# Fitting a minibinder to the mixed surface of RecX

How does a small helical protein grip a surface where greasy side chains sit among acids and bases? It has to cover the nonpolar patches while offering polar groups something in exchange for their water. That is the problem at this site on regulatory protein RecX, from Actinomycetota.

Here is the target sequence: MGRGHDDAAGDEPEAIEGDGEPGSDDSDRLRDPEAALQRARDIAWRSLNRRDRTVAELRELLTAKGAEAGAVEQVIVEVTELGHLDDAGYARRFAEDRRNLDSWGNERIERRLSSLGVSGEDIRRALAEPDRDGEMDRAVELLRRRFPMAPTDDRDRSRALGLLVRRGYESETAYEALRRHAAE

And here is our 72-residue starting binder: MTIEEEYRIVKKEVKKRFRINFKAYKRFPWAVNNPGKVSKEEKQRLKEEDKKFFKIFRDAQHLKGKLKRLLS

This is the structural model for those sequences.
């Protein structure tokens, strides 16, 4: 569960907001950079321990919580060096899960990873990993589940094709999957 | 073991690891930034230990998410 891809059931959705200074404002943060940095670290740590995140997601969170840009970037460097942030690993796990659990095609996976701020290089590498049964097998399996009787008229074929395109399958794959499903 | 039983076990493990991981992580970043308090060798040991714990923890979280998905 969770808005990302992990369920943090049993934990509490506590505010990650710094709790040091009652009535604290920006001038206090600027005057005590060590405390401000530690607050940013704590926010990042709670966030990353709740679920996996991309670099861009963490940067946005820390900025929204009021962390100064220098502190944000320092925390990102620190947690990346520890392996707590890893966009390449995030992309790989995301692609695997969306393919195997949700039957997404590569175009949809790419769009979502891009919207999460993952670099084109990391996306390409994640989608290029060996996929033994391939995107075609997943497309056919999706058709079997959603159209147990292979479509026989143009309207139903168009509906089936639309499903595959919405899930992110290229048109050529979608047409071939329809042909394979009909031949069953 | 059923998927529901496995999910309950993994969920409990993730919760336990979350608390342990929090304590260790807060200590490690502080130790790295205070060189006079912790030797270079101890810093390196803490860093390697944190990486190992976090990898195990992330893998468990990932498994938890997959199991939950399979139950839905």
């Amino acid at each position: 569960m969770g808005r990302g891809h992990d369920d943090a059931a049993g934990d509490e959705p506590e505010a990650i907001e710094g709790d040091g200074e009652p009535g604290s404002d920006d001038s206090d943060r600027l005057r005590d950079p060590e405390a401000a940095l530690q607050r940013a670290r704590d926010i990042a740590w709670r966030s990353l321990n709740r679920r996996d995140r991309t670099v861009a997601e963490l940067r946005e969170l820390l900025t929204a919580k009021g962390a100064e840009a220098g502190a944000v970037e320092q925390v990102i460097v620190e947690v990346t060096e520890l392996g707590h942030l890893d966009d390449a690993g995030y992309a790989r796990r995301f692609a695997e899960d969306r393919r195997n659990l949700d039957s997404w095609g590569n175009e949809r996976i790419e769009r979502r990873l891009s919207s999460l701020g993952v670099s084109g290089e990391d996306i390409r590498r994640a989608l290029a990993e060996p996929d033994r049964d391939g995107e075609m097998d997943r497309a056919v399996e999706l058709l079997r589940r959603r159209f147990p009787m292979a479509p026989t008229d143009d309207r139903d074929r168009s509906r089936a094709l639309g499903l595959l395109v919405r899930r992110g399958y290229e048109s050529e794959t979608a047409y071939e999957a329809l042909r394979r499903h009909a031949a069953e | 073991m059923t998927i529901e039983e496995e999910y309950r076990i993994v969920k409990k493990e993730v919760k336990k690891r979350f608390r342990i991981n929090f304590k260790a992580y807060k200590r490690f970043p502080w130790a790295v930034n205070n060189p006079g308090k912790v030797s270079k060798e101890e810093k390196q040991r803490l860093k390697e230990e944190d990486k190992k714990f976090f990898k195990i923890f992330r893998d468990a979280q990932h498994l938890k998410g997959k199991l939950k998905r399979l139950l839905s």

Every structure and binding outcome we will see is a computer prediction, with nothing measured. Each round mutates the running best, initially the starting binder, and is compared with it.

## 1. Arg69 to Lys

We begin with Arg69 to Lys, which ranks about the same. On the binder's second helix, either residue rests against target Leu101 and forms a salt bridge with Asp102. The pose shifts, and lysine lies near the like charge of target Arg98, but the preserved contacts may explain the tie. Arginine stays.

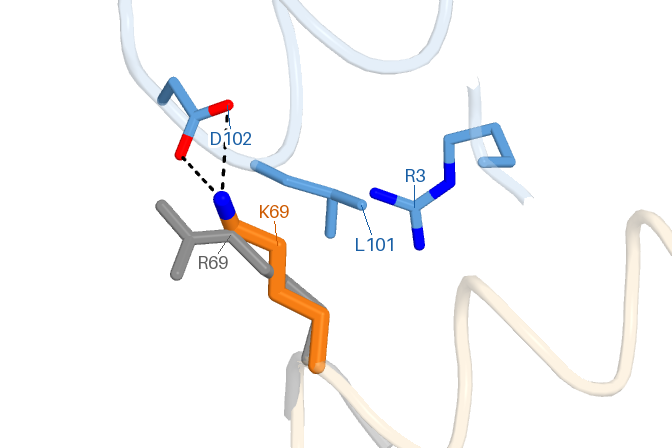
Arg69 to Lys, with the old side chain gray, the new one orange, and target Arg3, Leu101 and Asp102 blue. The close-ups each come from a single predicted structure, whose polar contacts are dashed; some don't hold up in repeat predictions, and the text doesn't count them.

## 2. Lys11 to Phe

Lys11 to Phe, in the first helix, is predicted to bind far worse. The lysine has no stable target partner and the mutant cannot be placed reliably, so contacts do not explain the loss. We keep lysine.

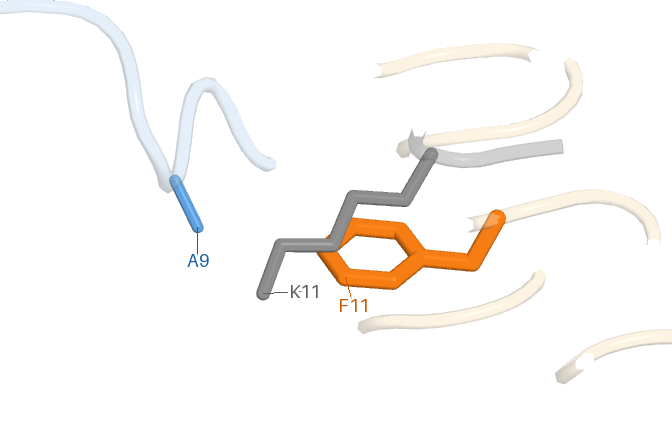
Lys11 to Phe, overlaid on the earlier pose, with target Ala9.

## 3. Arg58 to Tyr

Arg58 to Tyr is predicted to diminish binding sharply, and is dropped. From the second helix, arginine pairs with target Asp52 and hydrogen-bonds to the backbone of Leu48 and Arg51. The mutant's pose is uncertain, but tyrosine lacks the charge and multiple donors that this polar spot probably needs.

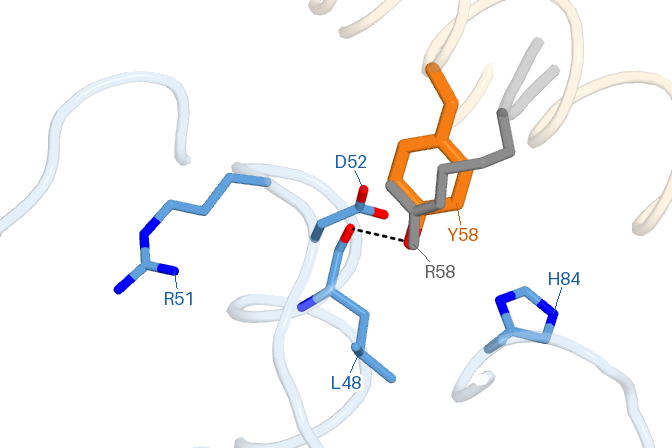
Arg58 to Tyr, with target Leu48, Arg51, Asp52 and His84.

## 4. Leu70 to Tyr

With Leu70 to Tyr, the design ranks far worse. Leucine, near the end of the second helix, makes a nonpolar contact with target Leu101. A bulkier ring may fit poorly there, though we have no dependable pose to check. Leucine remains.

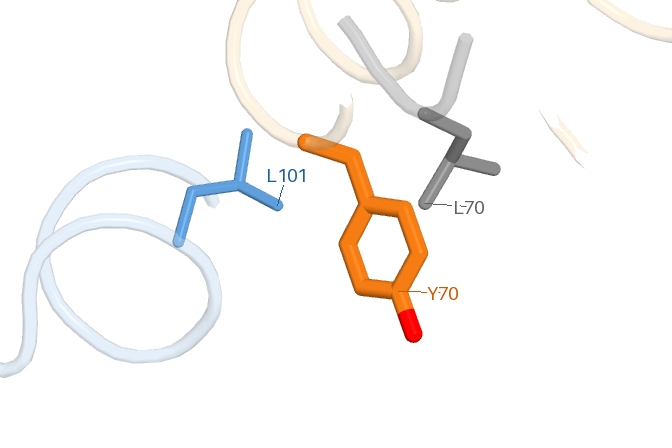
Leu70 to Tyr, with target Leu101.

## 5. Phe54 to Leu

Phe54 to Leu is predicted to bind much worse. This second-helix phenylalanine lies against target His84, whereas the mutant finds no convincing placement. Leucine is also hydrophobic, which suggests that the ring's size or flat face matters. We retain phenylalanine.

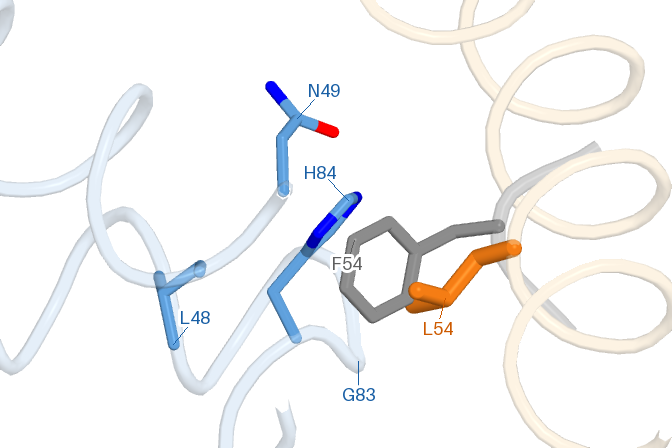
Phe54 to Leu, with target Leu48, Asn49, Gly83 and His84.

## 6. Gln61 to Arg

Gln61 to Arg is predicted to boost binding and gives us a new running best. Glutamine, on the second helix, hydrogen-bonds to the target backbone at Asn49 and Arg50. Arginine bonds to the backbone at Leu48 and Asn49, leans on Arg51, and adds a salt bridge to Asp52.

Combining hydrogen bonds with a complementary charge plausibly accounts for the gain, even though the pose shifts and binder Lys66 leaves target Leu101.

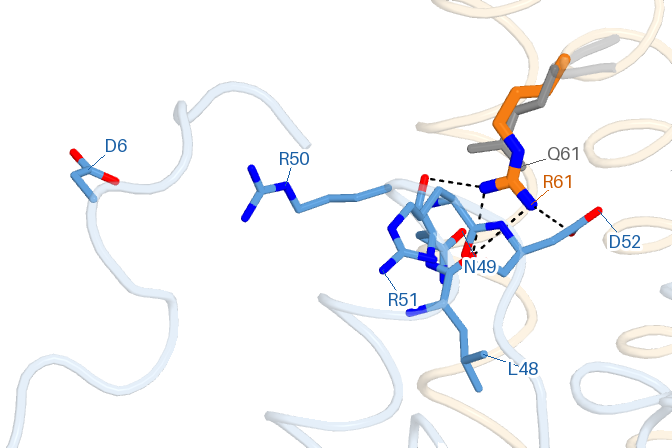
Gln61 to Arg, with target Asp6 and Leu48 through Asp52.

## 7. His62 to Gln

Next door, His62 to Gln ranks worse. Histidine sits against target Arg93 and Asp97, hydrogen-bonding to the latter. Glutamine bonds to target Asp52 instead, in an altered pose. New contacts appear elsewhere, but binder Arg61 loses its bond to the backbone of target Asn49. The trade seems unfavorable, and histidine stays.

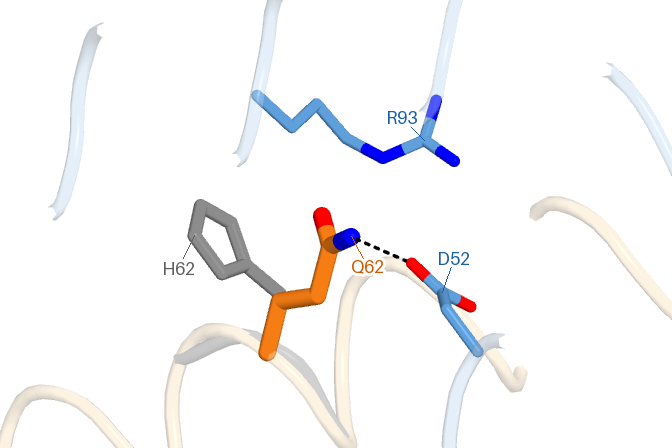
His62 to Gln, with the old binder overlaid on the new pose beside target Asp52 and Arg93.

## 8. Lys51 to Tyr

Lys51 to Tyr is predicted to diminish binding greatly, so we set it aside. This second-helix lysine touches target Leu82, presumably through its hydrocarbon stem. A rigid ring may be unable to copy that flexible fit, but the mutant's placement is too uncertain to tell.

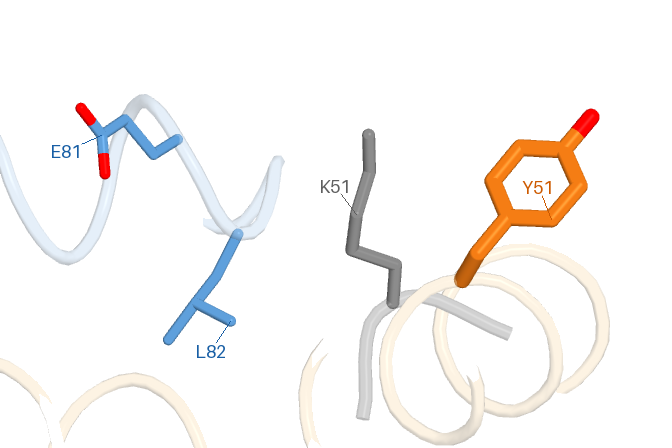
Lys51 to Tyr, overlaid on the earlier pose, with target Glu81 and Leu82.

## 9. Phe54 to Gln

Phe54 to Gln ranks far worse. The ring that meets target His84 gives way to a flexible polar amide, and no reliable pose emerges. Hydrogen-bonding ability apparently cannot replace that packing surface. Phenylalanine remains.

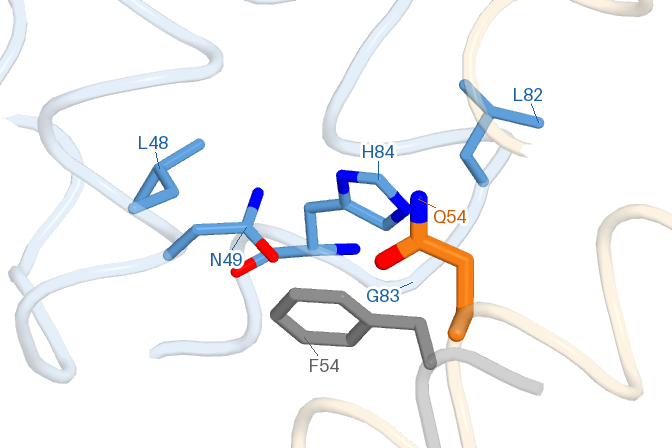
Phe54 to Gln, overlaid on the earlier pose, with target Leu48, Asn49 and Leu82 through His84.

## 10. His62 to Ser

The His62 to Ser mutant is predicted to bind far worse and is discarded. Its pose is unresolved, but serine is probably too short to span target Arg93 and Asp97 as histidine does. Together with glutamine, it suggests that polarity alone is insufficient here.

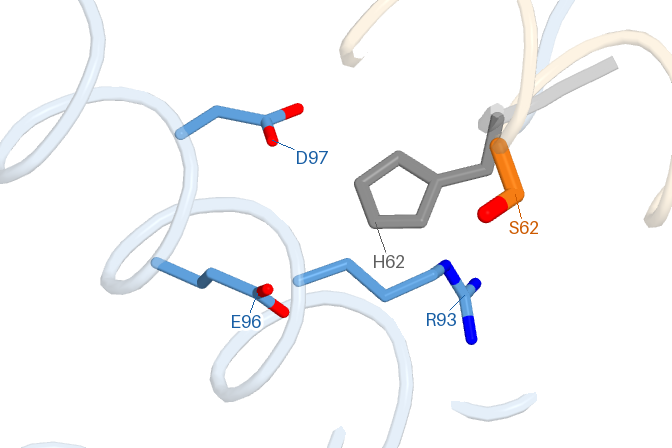
His62 to Ser, with target Arg93, Glu96 and Asp97.

## 11. Tyr25 to Arg

Tyr25 to Arg leaves the ranking essentially unchanged. From the first helix, both side chains lie against target Trp45, perhaps because arginine's flat, charged tip also suits an aromatic face. Binder Phe18 gains a backbone hydrogen bond to target Asn49, without evident benefit. We carry tyrosine forward.

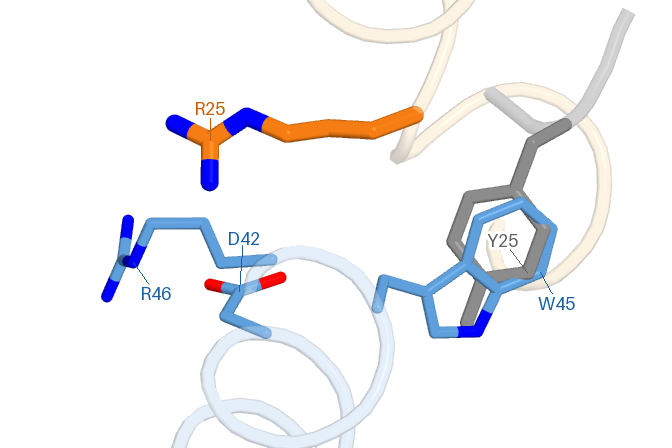
Tyr25 to Arg, with the old binder overlaid on the new pose beside target Asp42, Trp45 and Arg46.

## 12. Phe54 to Thr

Phe54 to Thr is predicted to diminish binding severely. We get no trustworthy pose, but small, branched threonine is unlikely to cover target His84, and it generally suits helices poorly. Like leucine and glutamine, it removes the aromatic ring, which we keep.

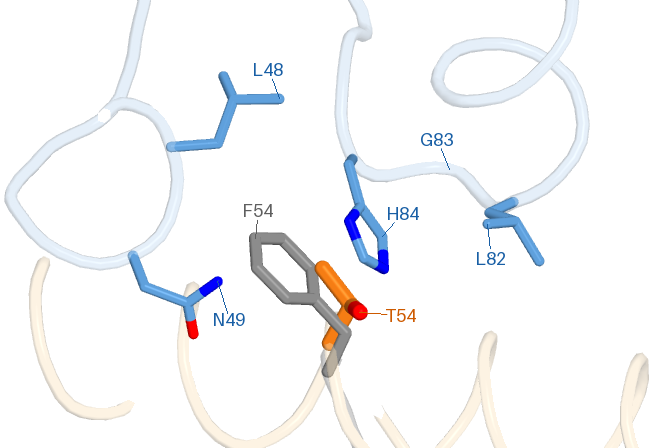
Phe54 to Thr, overlaid on the earlier pose, with target Leu48, Asn49 and Leu82 through His84.

## 13. Phe22 to Glu

Phe22 to Glu ranks better and joins Arg61 in the running best. This first-helix phenylalanine meets target Trp45 in the starting design, but by now has no steady partner. Glutamate merely grazes target Asn49, so its own contacts explain little.

The benefit may be indirect. Binder Phe18 gains a backbone hydrogen bond to target Asn49, and binder Tyr25 now touches and hydrogen-bonds to target Asp42, although binder Lys47 loses its salt bridge to target Glu81.

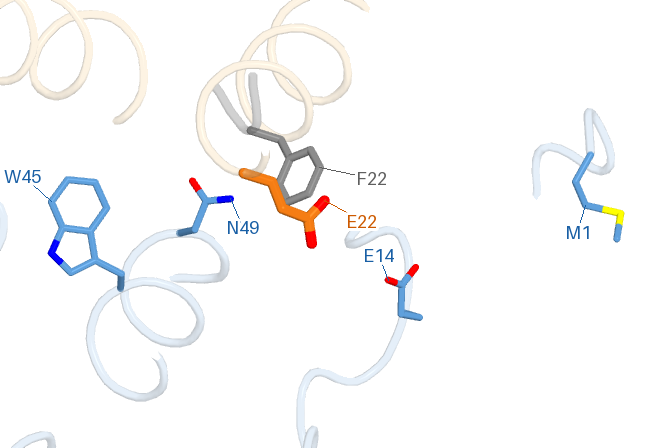
Phe22 to Glu, with target Met1, Glu14, Trp45 and Asn49.

## 14. Lys66 to Leu

Lys66 to Leu is predicted to bind worse. In the running best, this second-helix lysine forms a salt bridge with target Glu96 and touches Asp97 and Leu101. Leucine keeps only Leu101, and the pose moves, exchanging contacts elsewhere. A positive charge likely suits these acidic neighbors better, and lysine stays.

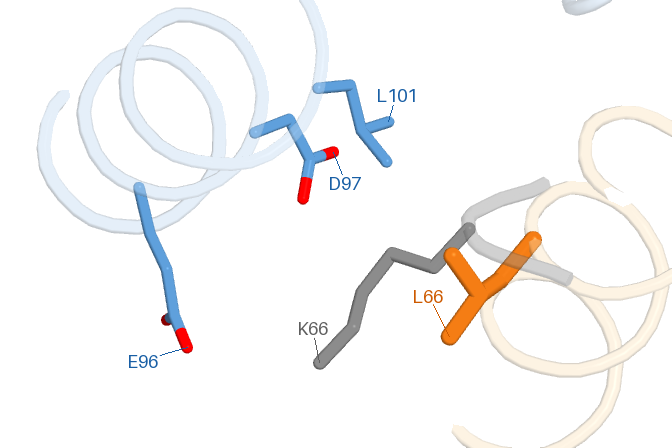
Lys66 to Leu, with target Glu96, Asp97 and Leu101.

## 15. Pro29 to Met

Pro29 to Met is predicted to boost binding, and we carry it forward. Proline, in the first helix, only brushes target Gln38, while the longer methionine settles against Arg41. As the pose shifts, binder Phe18 and Glu22 meet target Trp45, and binder Tyr25 meets target His84, though the hydrogen bonds gained in round 13 disappear. Added reach, release of proline's backbone constraint, or both could be responsible.

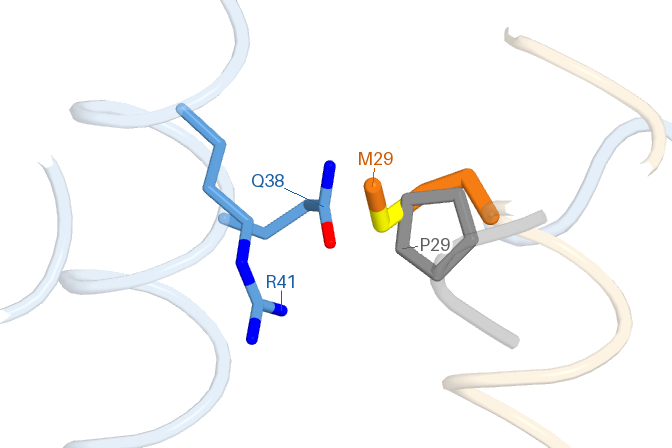
Pro29 to Met, with target Gln38 and Arg41.

## 16. Tyr25 to Arg

Tyr25 to Arg, now alongside Glu22 and Met29, ranks worse. Tyrosine here touches both target Trp45 and His84, whereas arginine keeps only Trp45. The pose changes, binder Phe18 and Glu22 leave Trp45, and binder Asn21 loses its hydrogen bond to target Asn49. Recall that this mutation is neutral in round 11: tyrosine seems to do more in its present setting, and it stays.

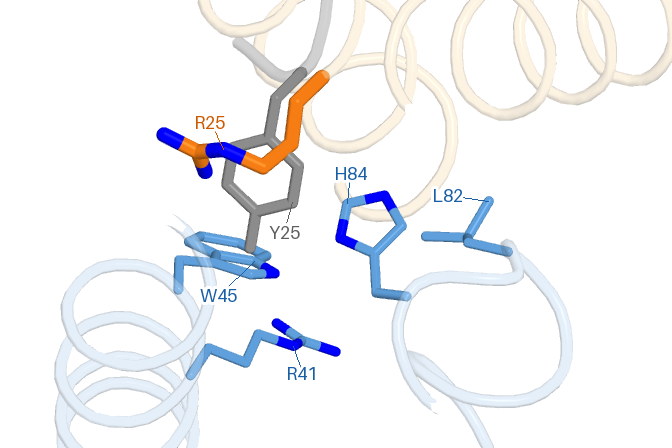
Tyr25 to Arg, with target Arg41, Trp45, Leu82 and His84.

## What this target wants

The overall best combines Phe22 to Glu, Pro29 to Met and Gln61 to Arg. It ranks far better than the start, with a confidently predicted interface.

Here is its sequence: MTIEEEYRIVKKEVKKRFRINEKAYKRFMWAVNNPGKVSKEEKQRLKEEDKKFFKIFRDARHLKGKLKRLLS

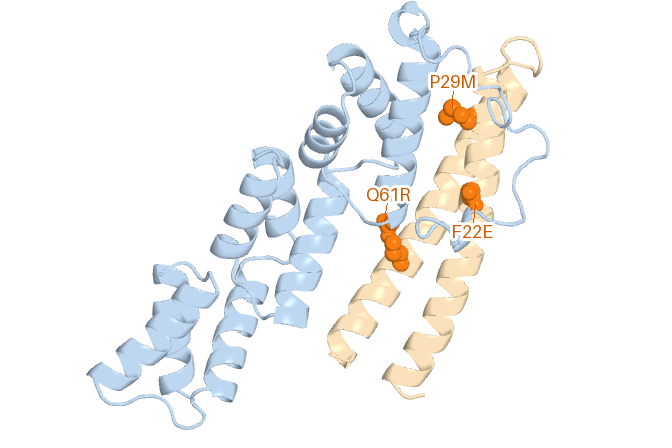
The whole final complex, with the target pale blue, the binder pale orange, and the mutated side chains Glu22, Met29 and Arg61 as orange spheres.

So what do the predictions favor? Around target Asp52 and nearby backbone, they favor arginines at binder positions 58 and 61. For target Trp45 and His84, they favor aromatic packing from binder Tyr25 and Phe54, accompanied by Phe18, which goes untested. On the first helix, they also prefer methionine at 29, against target Arg41, and glutamate over phenylalanine at 22, despite the like charge of target Glu12 nearby.

Along the second helix, they favor histidine at 62 and lysine at 66 beside target Asp97, a positive side chain at 69 for target Asp102, and leucine at 70 for target Leu101. They argue against tyrosine at 51, 58 or 70, phenylalanine at 11, and giving up the rings at 54 and 62 or the charge at 66.